The target is a peptidase S26 domain-containing protein.

Target sequence: MASRAVGPRLEWVVRRLVVEGASMAPTYPPGERLTALRPWRRVREGDVVVVRDPRDPERWLLKRCVARRARWIEVRGDNEAASTDSRDFGPLDVADVAYVVPRPRPAPVAGPAALHGG

Starting minibinder sequence: MTEDEIIKRLGEFLEKNNYDEEELFEKITEEELEKIFEILKKPEKSSKDYDELKKIIKEILKRKQ

Co-folded model of the target and the binder:
Amino acid sequence: MASRAVGPRLEWVVRRLVVEGASMAPTYPPGERLTALRPWRRVREGDVVVVRDPRDPERWLLKRCVARRARWIEVRGDNEAASTDSRDFGPLDVADVAYVVPRPRPAPVAGPAALHGG
Amino acid sequence: MTEDEIIKRLGEFLEKNNYDEEELFEKITEEELEKIFEILKKPEKSSKDYDELKKIIKEILKRKQ
């Protein structure tokens, strides 16, 4: 069956996004274009996910899954200073993950005093 | 079959073959995606079916946007 509004049919599979805000910088800086897919496998640590902001459902959040226990995930922005995430609103139900970024870029290395210089 | 199952089969196929999904979905048309889904829906797939999937994807990734 063909739908007259063919564009919306792709959103059940894939979504193209423009990053807003700095919560995932420098990994995904503001203005970055990316493509995310409906979840095709279990969400796991390291995945970058797109979820509704639990405090403002009109907003989408782009965050990294940093832990999962059963159906619950902890999400955090790679830019701690600029991120409102599970440290603020608690864990999310994995069923509420709308999209997952394929082949996510690795989070920045965060060693002790690493590369900050004095 | 459910949309979730089709998406799962697609994702597994893409991962096994290490395609650049970001580039693929930037270029793919709805018609091409429908062709891929028709093959993925088959309960049993031959080597010829998988070769056709790879051909479709290679052609998409080869063309300029």
């Amino acid at each position: 069956m063909a739908s007259r509004a063919v564009g919306p049919r792709l959103e059940w599979v894939v979504r193209r996004l423009v990053v807003e805000g700095a919560s995932m910088a420098p990994t995904y800086p503001p203005g970055e274009r990316l493509t995310a897919l409906r979840p095709w496998r279990r969400v796991r640590e390291g995945d970058v996910v797109v979820v509704r902001d639990p405090r403002d459902p009109e907003r989408w959040l782009l965050k990294r899954c940093v832990a999962r226990r059963a159906r619950w995930i902890e999400v955090r922005g790679d830019n701690e200073a600029a991120s409102t995430d599970s440290r603020d609103f608690g864990p999310l139900d994995v069923a509420d993950v709308a999209y997952v970024v394929p082949r996510p870029r690795p989070a920045p290395v965060a060693g002790p005093a690493a590369l900050h210089g004095g | 079959m459910t949309e979730d199952e089709i998406i799962k089969r697609l994702g597994e196929f893409l991962e096994k073959n290490n395609y650049d999904e970001e580039e693929l979905f930037e270029k793919i048309t709805e018609e091409e995606l429908e062709k891929i889904f028709e093959i993925l829906k088959k309960p049993e797939k031959s080597s010829k079916d998988y070769d056709e999937l790879k051909k479709i994807i290679k052609e998409i990734l080869k063309r300029k946007q």

Every structure and binding effect described here was predicted by computation rather than measured.

Introduced into the starting design, E26K/E30K produced a loss in predicted binding. Binder E30, in helix 3, had rested against target L10, while E26 in helix 2 had no steady partner. With both charges reversed, the binder could not be placed reliably, so neither replacement could be singled out. The starting design remained the parent, the design on which the next step was built.

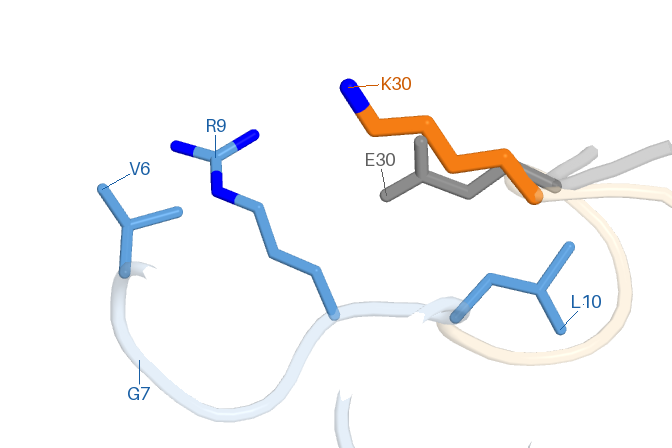
Binder replacement E30K, with the old side chain in gray, the new one in orange, and target V6, G7, R9 and L10 in blue. In every panel, a dashed line is a polar contact in that particular model; the text goes by what most predictions agree on, which may be fewer bonds.

The next step, K8I/E15M/I28L/T29I, was predicted to give a far better binder. In helix 1, K8 had only grazed target W40, whereas I8 packed against W40 and R41, and M15 now brushed R41. In the binder's loop, L28 lightly touched target L10 and I29 met target A5. Binder E3 also gained a salt bridge to target R9, and E30 gained a backbone hydrogen bond to target A5 and contact with G7. Added nonpolar packing probably contributed, and all four replacements were carried forward.

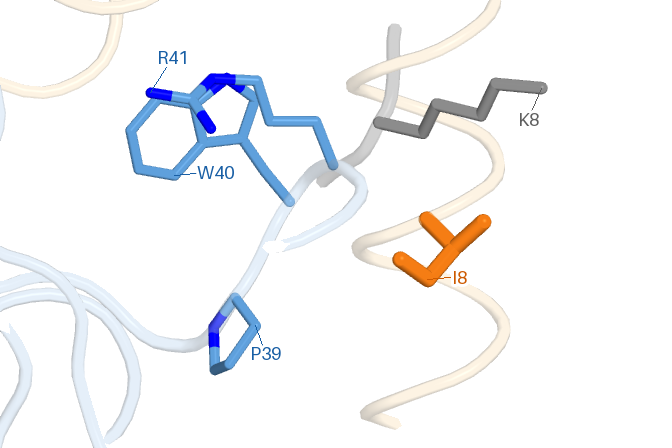
Binder replacement K8I beside target P39, W40 and R41.

Against the target, the E3I/E22Q form was predicted to perform worse than the parent. In helix 1, I3 kept contact with target W12 and added P8, but could not form the salt bridge to R9. In helix 2, Q22 lay against target P102 and R103 as E22 had. Binder D4 and I7 also lost target W12 while other contacts formed, leaving no single clear cause. The parent was kept.

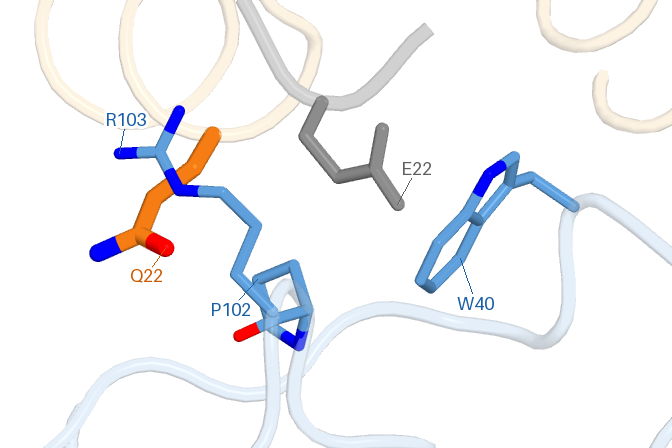
Binder replacement E22Q with target W40, P102 and R103.

With D4E/E21I/E22V installed, the design was modelled as a superior binder and became the parent. In helix 2, I21 kept target W40 and added L37, while V22 held the contacts with target P102 and R103. Nonpolar side chains plausibly suited these rings and the hydrocarbon stretch of the arginine. In helix 1, E4 stayed against target W12 but lacked the salt bridge D4 had made to R38.

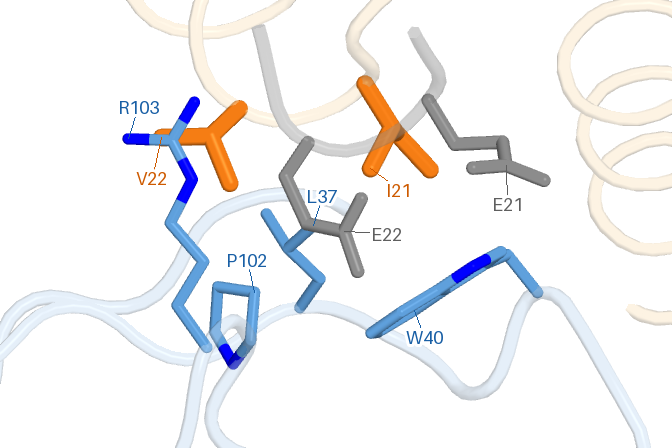
Binder replacements E22V and E21I with target L37, W40, P102 and R103.

When E30A/E31P/E34H was made in helix 3, the design was predicted to bind worse and was dropped. Binder E30 had lain along the target's N-terminal stretch, hydrogen bonding to the backbone of R4, A5, G7, R9 and L10. Alanine, whose side chain cannot hydrogen bond, merely grazed target L10. Binder P31 lost a faint contact with target R4, H34 only skimmed target R4 through G7, and the pose shifted. Losing the E30 network was a likely contributor.

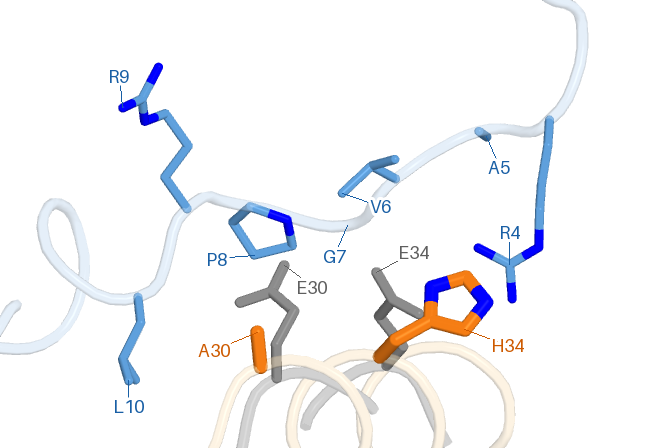
Binder replacements E30A and E34H along target R4 through L10.

When introduced into the parent, I7V/I8K/I21L/I29T greatly impaired predicted binding. The shorter V7 in helix 1 no longer reached target V13, and K8 kept target W40 but lost R41. Binder L21 retained its partners, whereas T29 gave up target A5 for a light touch on L10. Thinner packing at several sites may have added up, and none of these replacements was kept.

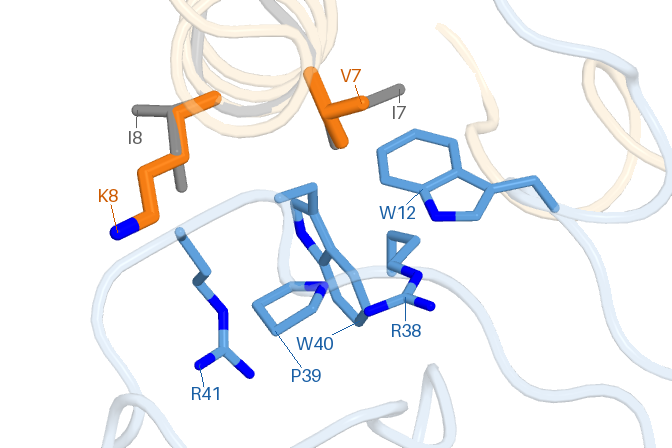
Binder replacements I7V and I8K with target W12 and R38 through R41, the old binder laid onto the new pose.

Introduced into the same parent, I7V/I8K produced a loss in computed binding and was also set aside. Binder V7 again missed target V13, although K8 lay against target P39, W40 and R41. The loss was smaller than in the previous step, suggesting that I21L, I29T or both had added to the cost there.

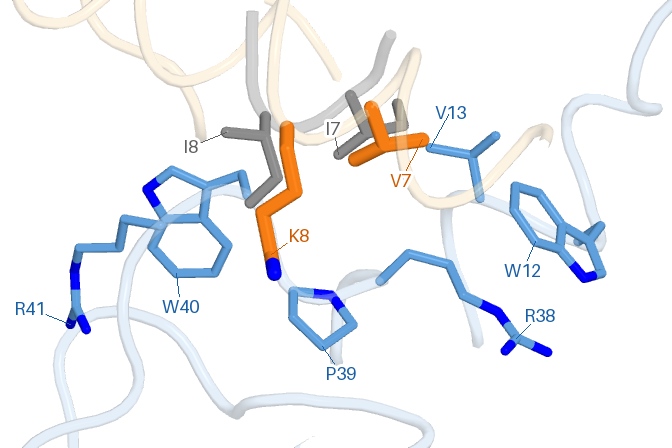
Binder replacements I7V and I8K with target W12, V13 and R38 through R41.

The I8K/E31D step was predicted to give a worse binder, so the parent stayed. Binder K8 again met target P39, W40 and R41, and D31 lost only a slight touch on target R4. Every return to lysine at position 8 had accompanied a loss, perhaps because a positive charge sat poorly beside target R41. However, I8K was never tried alone, and each of those variants also lost the backbone hydrogen bond between binder E30 and target A5.

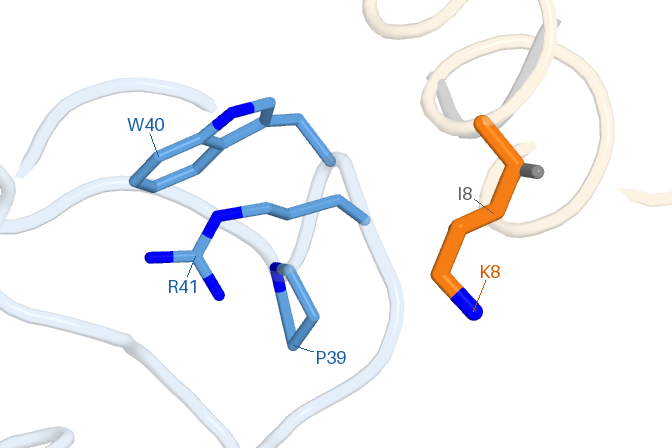
Binder replacement I8K beside target P39, W40 and R41.

Against the target, the L24F/E30Q form performed better in the prediction and became the parent. F24, in helix 2, had no steady target contact, like the leucine before it. Binder Q30 exchanged the broad network of E30 for hydrogen bonds to the backbone of target P8 and L10, while still leaning on R9. Its amide can both donate and accept hydrogen bonds, which may suit exposed backbone, though F24 could have helped within the binder. Meanwhile, binder E4 gained a salt bridge to target R38, and E3 traded its bridge to target R9 for packing on P8.

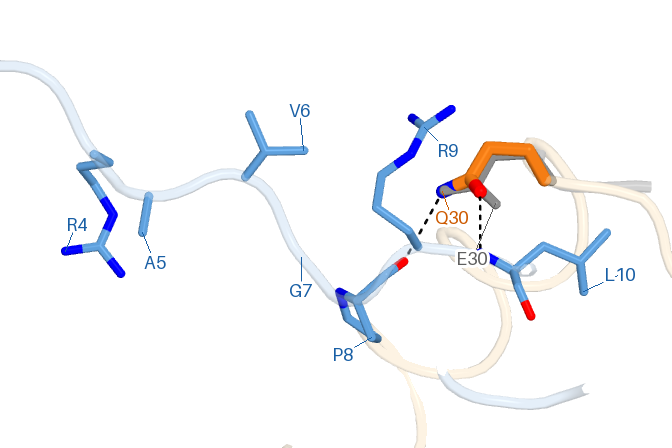
Binder replacement E30Q along target R4 through L10.

With D20A/V22S/F25I/F37W installed, the design was predicted to be a far inferior binder, had no dependable pose, and was discarded. In the parent, loop residue D20 formed a salt bridge with target R103, and V22 lay on target P102 and R103. F25 in helix 2 covered target V13, V14 and L37, and F37 in helix 3 met target P8. Removing the charge while reshaping these nonpolar contacts probably disturbed too much at once.

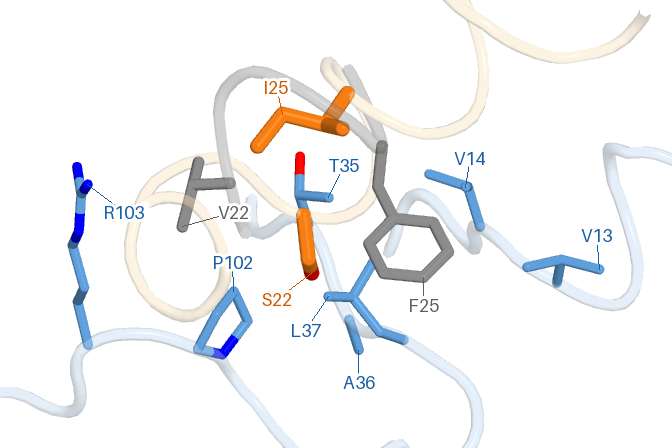
Binder replacements F25I and V22S with target V13, V14, T35 through L37, P102 and R103, the variant laid onto the earlier design's pose.

When I21T/Q30M was made, the design was expected to bind far worse, and no convincing complex emerged. Threonine offered less nonpolar surface where binder I21 had met target W40. Methionine was about as long as glutamine but lacked the amide that bonded to the backbone of target P8 and L10. Either change could have been responsible, and the parent stood.

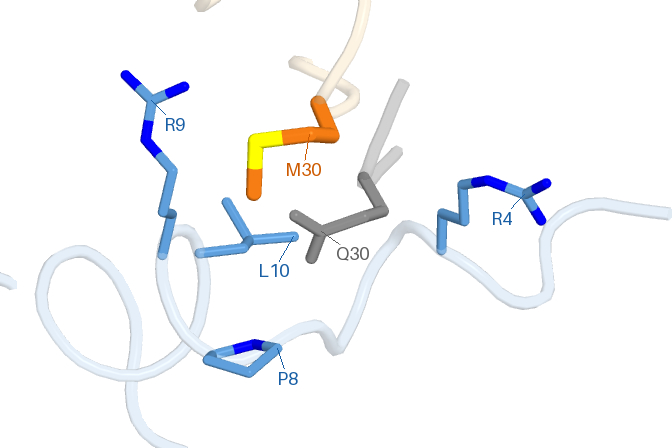
Binder replacement Q30M with target R4, P8, R9 and L10.

When introduced into the parent, I7L/D20E/E26A/F37Y severely impaired modelled binding and was not kept. Binder I7 had nestled among target W12, V13, R38 and W40, and D20 had paired with target R103. Binder E26 had grazed target T35, and F37 had rested on target P8. Even modest changes in branching, reach and polarity may have spoiled this fit, but the pose was too uncertain to show how.

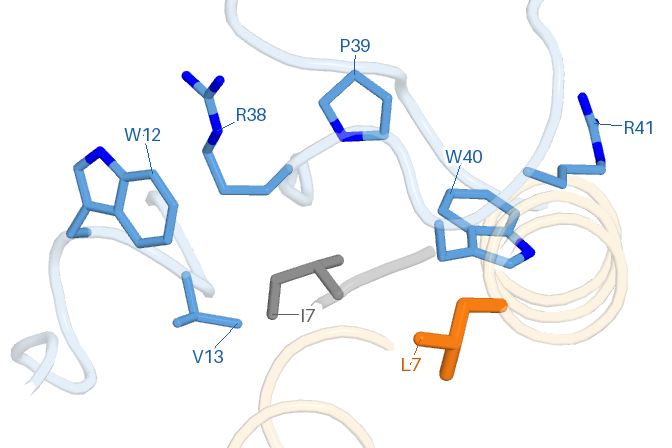
Binder replacement I7L with target W12, V13 and R38 through R41, the variant laid onto the earlier design's pose.

Introduced into the parent, E3F/I21L/Q30M/L33H produced a large loss in predicted binding, with no reliable placement. Binder L33, in helix 3, had sat among target P8, L10 and V13, a nonpolar patch likely to disfavor histidine. The step also removed the Q30 amide and altered the side chains that met target P8 and W12 (binder position 3) and W40 (binder position 21). The parent was retained.

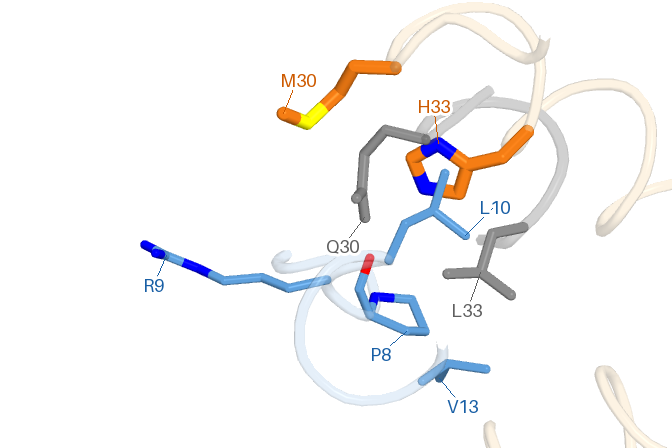
Binder replacements L33H and Q30M with target P8, R9, L10 and V13.

The E3L/V22A/L28I/F37K step was computed to give a far worse binder with an unresolved pose, and it went no further. Binder K37 put a charge where a ring had met target P8, and A22 offered less surface to target P102 and R103. Binder I28 changed the branching beside target L10, and L3 removed a charge near target P8 and W12. Poorer packing was a plausible cause.

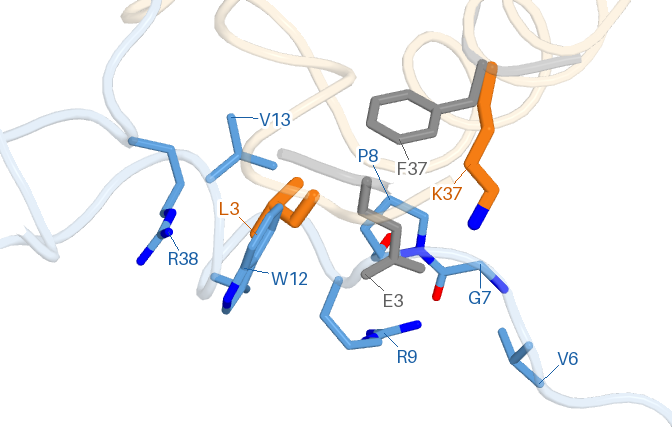
Binder replacements E3L and F37K with target V6 through R9, W12, V13 and R38, the variant laid onto the earlier design's pose.

Against the target, the M15I/V22L form was predicted to outperform the parent, and both replacements were carried forward. The longer L22 kept target P102 and R103 and also reached T35, while binder I15 kept target R41 but let go of W40. Fuller packing at position 22 was the more visible explanation, although the two replacements were not separated.

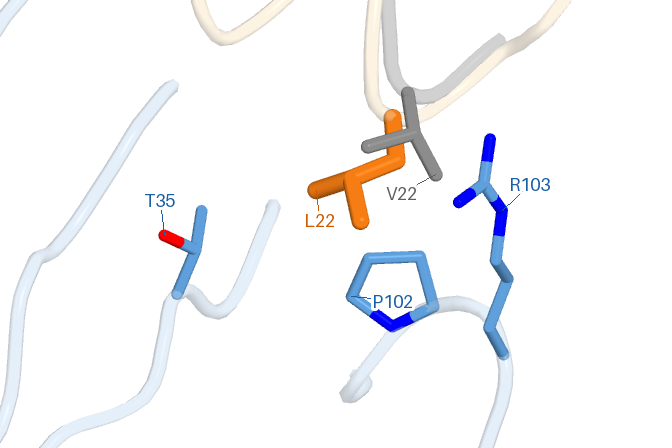
Binder replacement V22L with target T35, P102 and R103.

With E26W/Q30V installed, the design proved a much weaker binder in the prediction and could not be positioned with confidence. In the parent, E26 now hydrogen bonded to target T35, and Q30 to the backbone of target P8 and L10. A bulky tryptophan and a short, nonpolar valine were unlikely to reproduce those bonds. Neither was adopted.

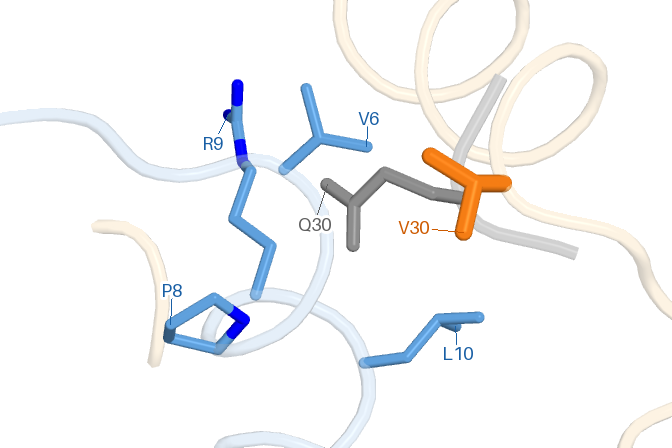
Binder replacement Q30V with target V6, P8, R9 and L10.

When E4I/E26F/Q30M/L33F was made, the design was predicted to bind far worse, again without a trustworthy pose. The step removed the groups behind the salt bridge from binder E4 to target R38 and the hydrogen bonds from E26 and Q30. Binder F33 may also have crowded target P8, L10 and V13. Extra nonpolar surface apparently did not compensate, and the parent stayed.

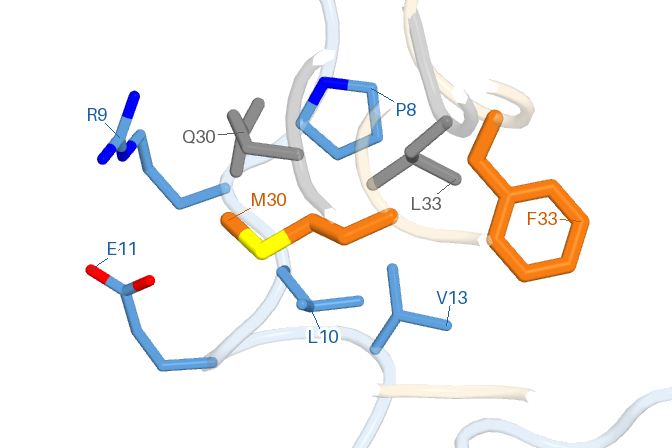
Binder replacements Q30M and L33F with target P8 through E11 and V13, the variant laid onto the earlier design's pose.

When introduced into the parent, E3A/E12S had essentially no effect on predicted binding. In helix 1, A3 touched target P8 and W12 as E3 had, and S12 grazed target W40 just as E12 did. Neither acidic group seemed necessary in this parent, which was kept unchanged.

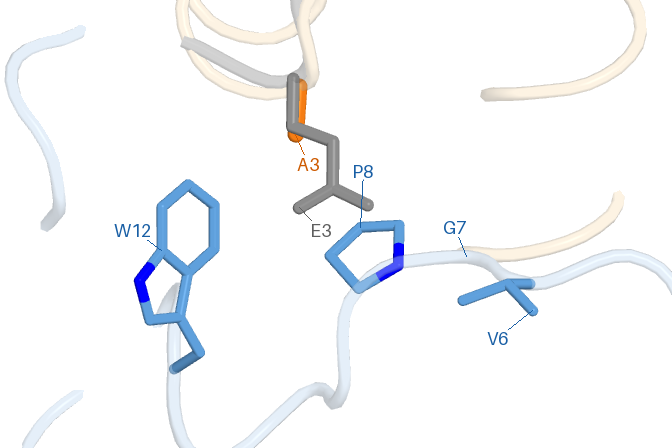
Binder replacement E3A with target V6, G7, P8 and W12.

The best design overall was the one produced by the M15I/V22L step. It differed from the start by D4E/K8I/E15I/E21I/E22L/L24F/I28L/T29I/E30Q, had a confidently modelled interface, and was predicted to bind far better.

Final sequence: MTEEEIIIRLGEFLIKNNYDILEFFEKLIQEELEKIFEILKKPEKSSKDYDELKKIIKEILKRKQ

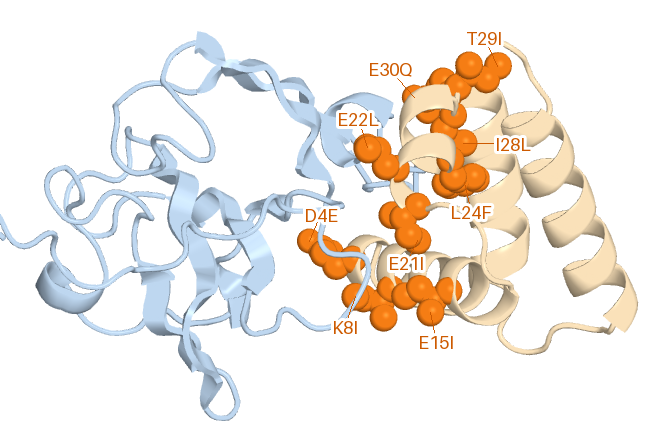
The whole final complex, with the target in pale blue, the binder in pale orange, and side chains that differ from the start as orange spheres.

Because replacements always came in groups, the preference at any one position remained an inference. Overall, the predictions favored a closely fitted nonpolar face across three binder helices. Helix 1 set isoleucines at positions 7, 8 and 15 against the target surface formed by W12, V13, R38, W40 and R41. Helix 2 placed I21 on target W40, L22 on target T35, P102 and R103, and the aromatic F25 on target V13, V14 and L37. Binder L28, L33 and F37 together covered target P8, L10 and V13.

Around that face, the predictions favored specific polar partners: acidic binder residues at 4 and 20 for target R38 and R103, E26 for target T35, and glutamine at 30 for the target backbone at P8 and L10. Binder positions 3 and 12 tolerated small side chains. The predictions disfavored designs with lysine at binder position 8 or 37, smaller side chains at 7, 21, 22 or 25, histidine or phenylalanine at 33, or nonpolar residues in place of the hydrogen-bonding ones at 26 and 30.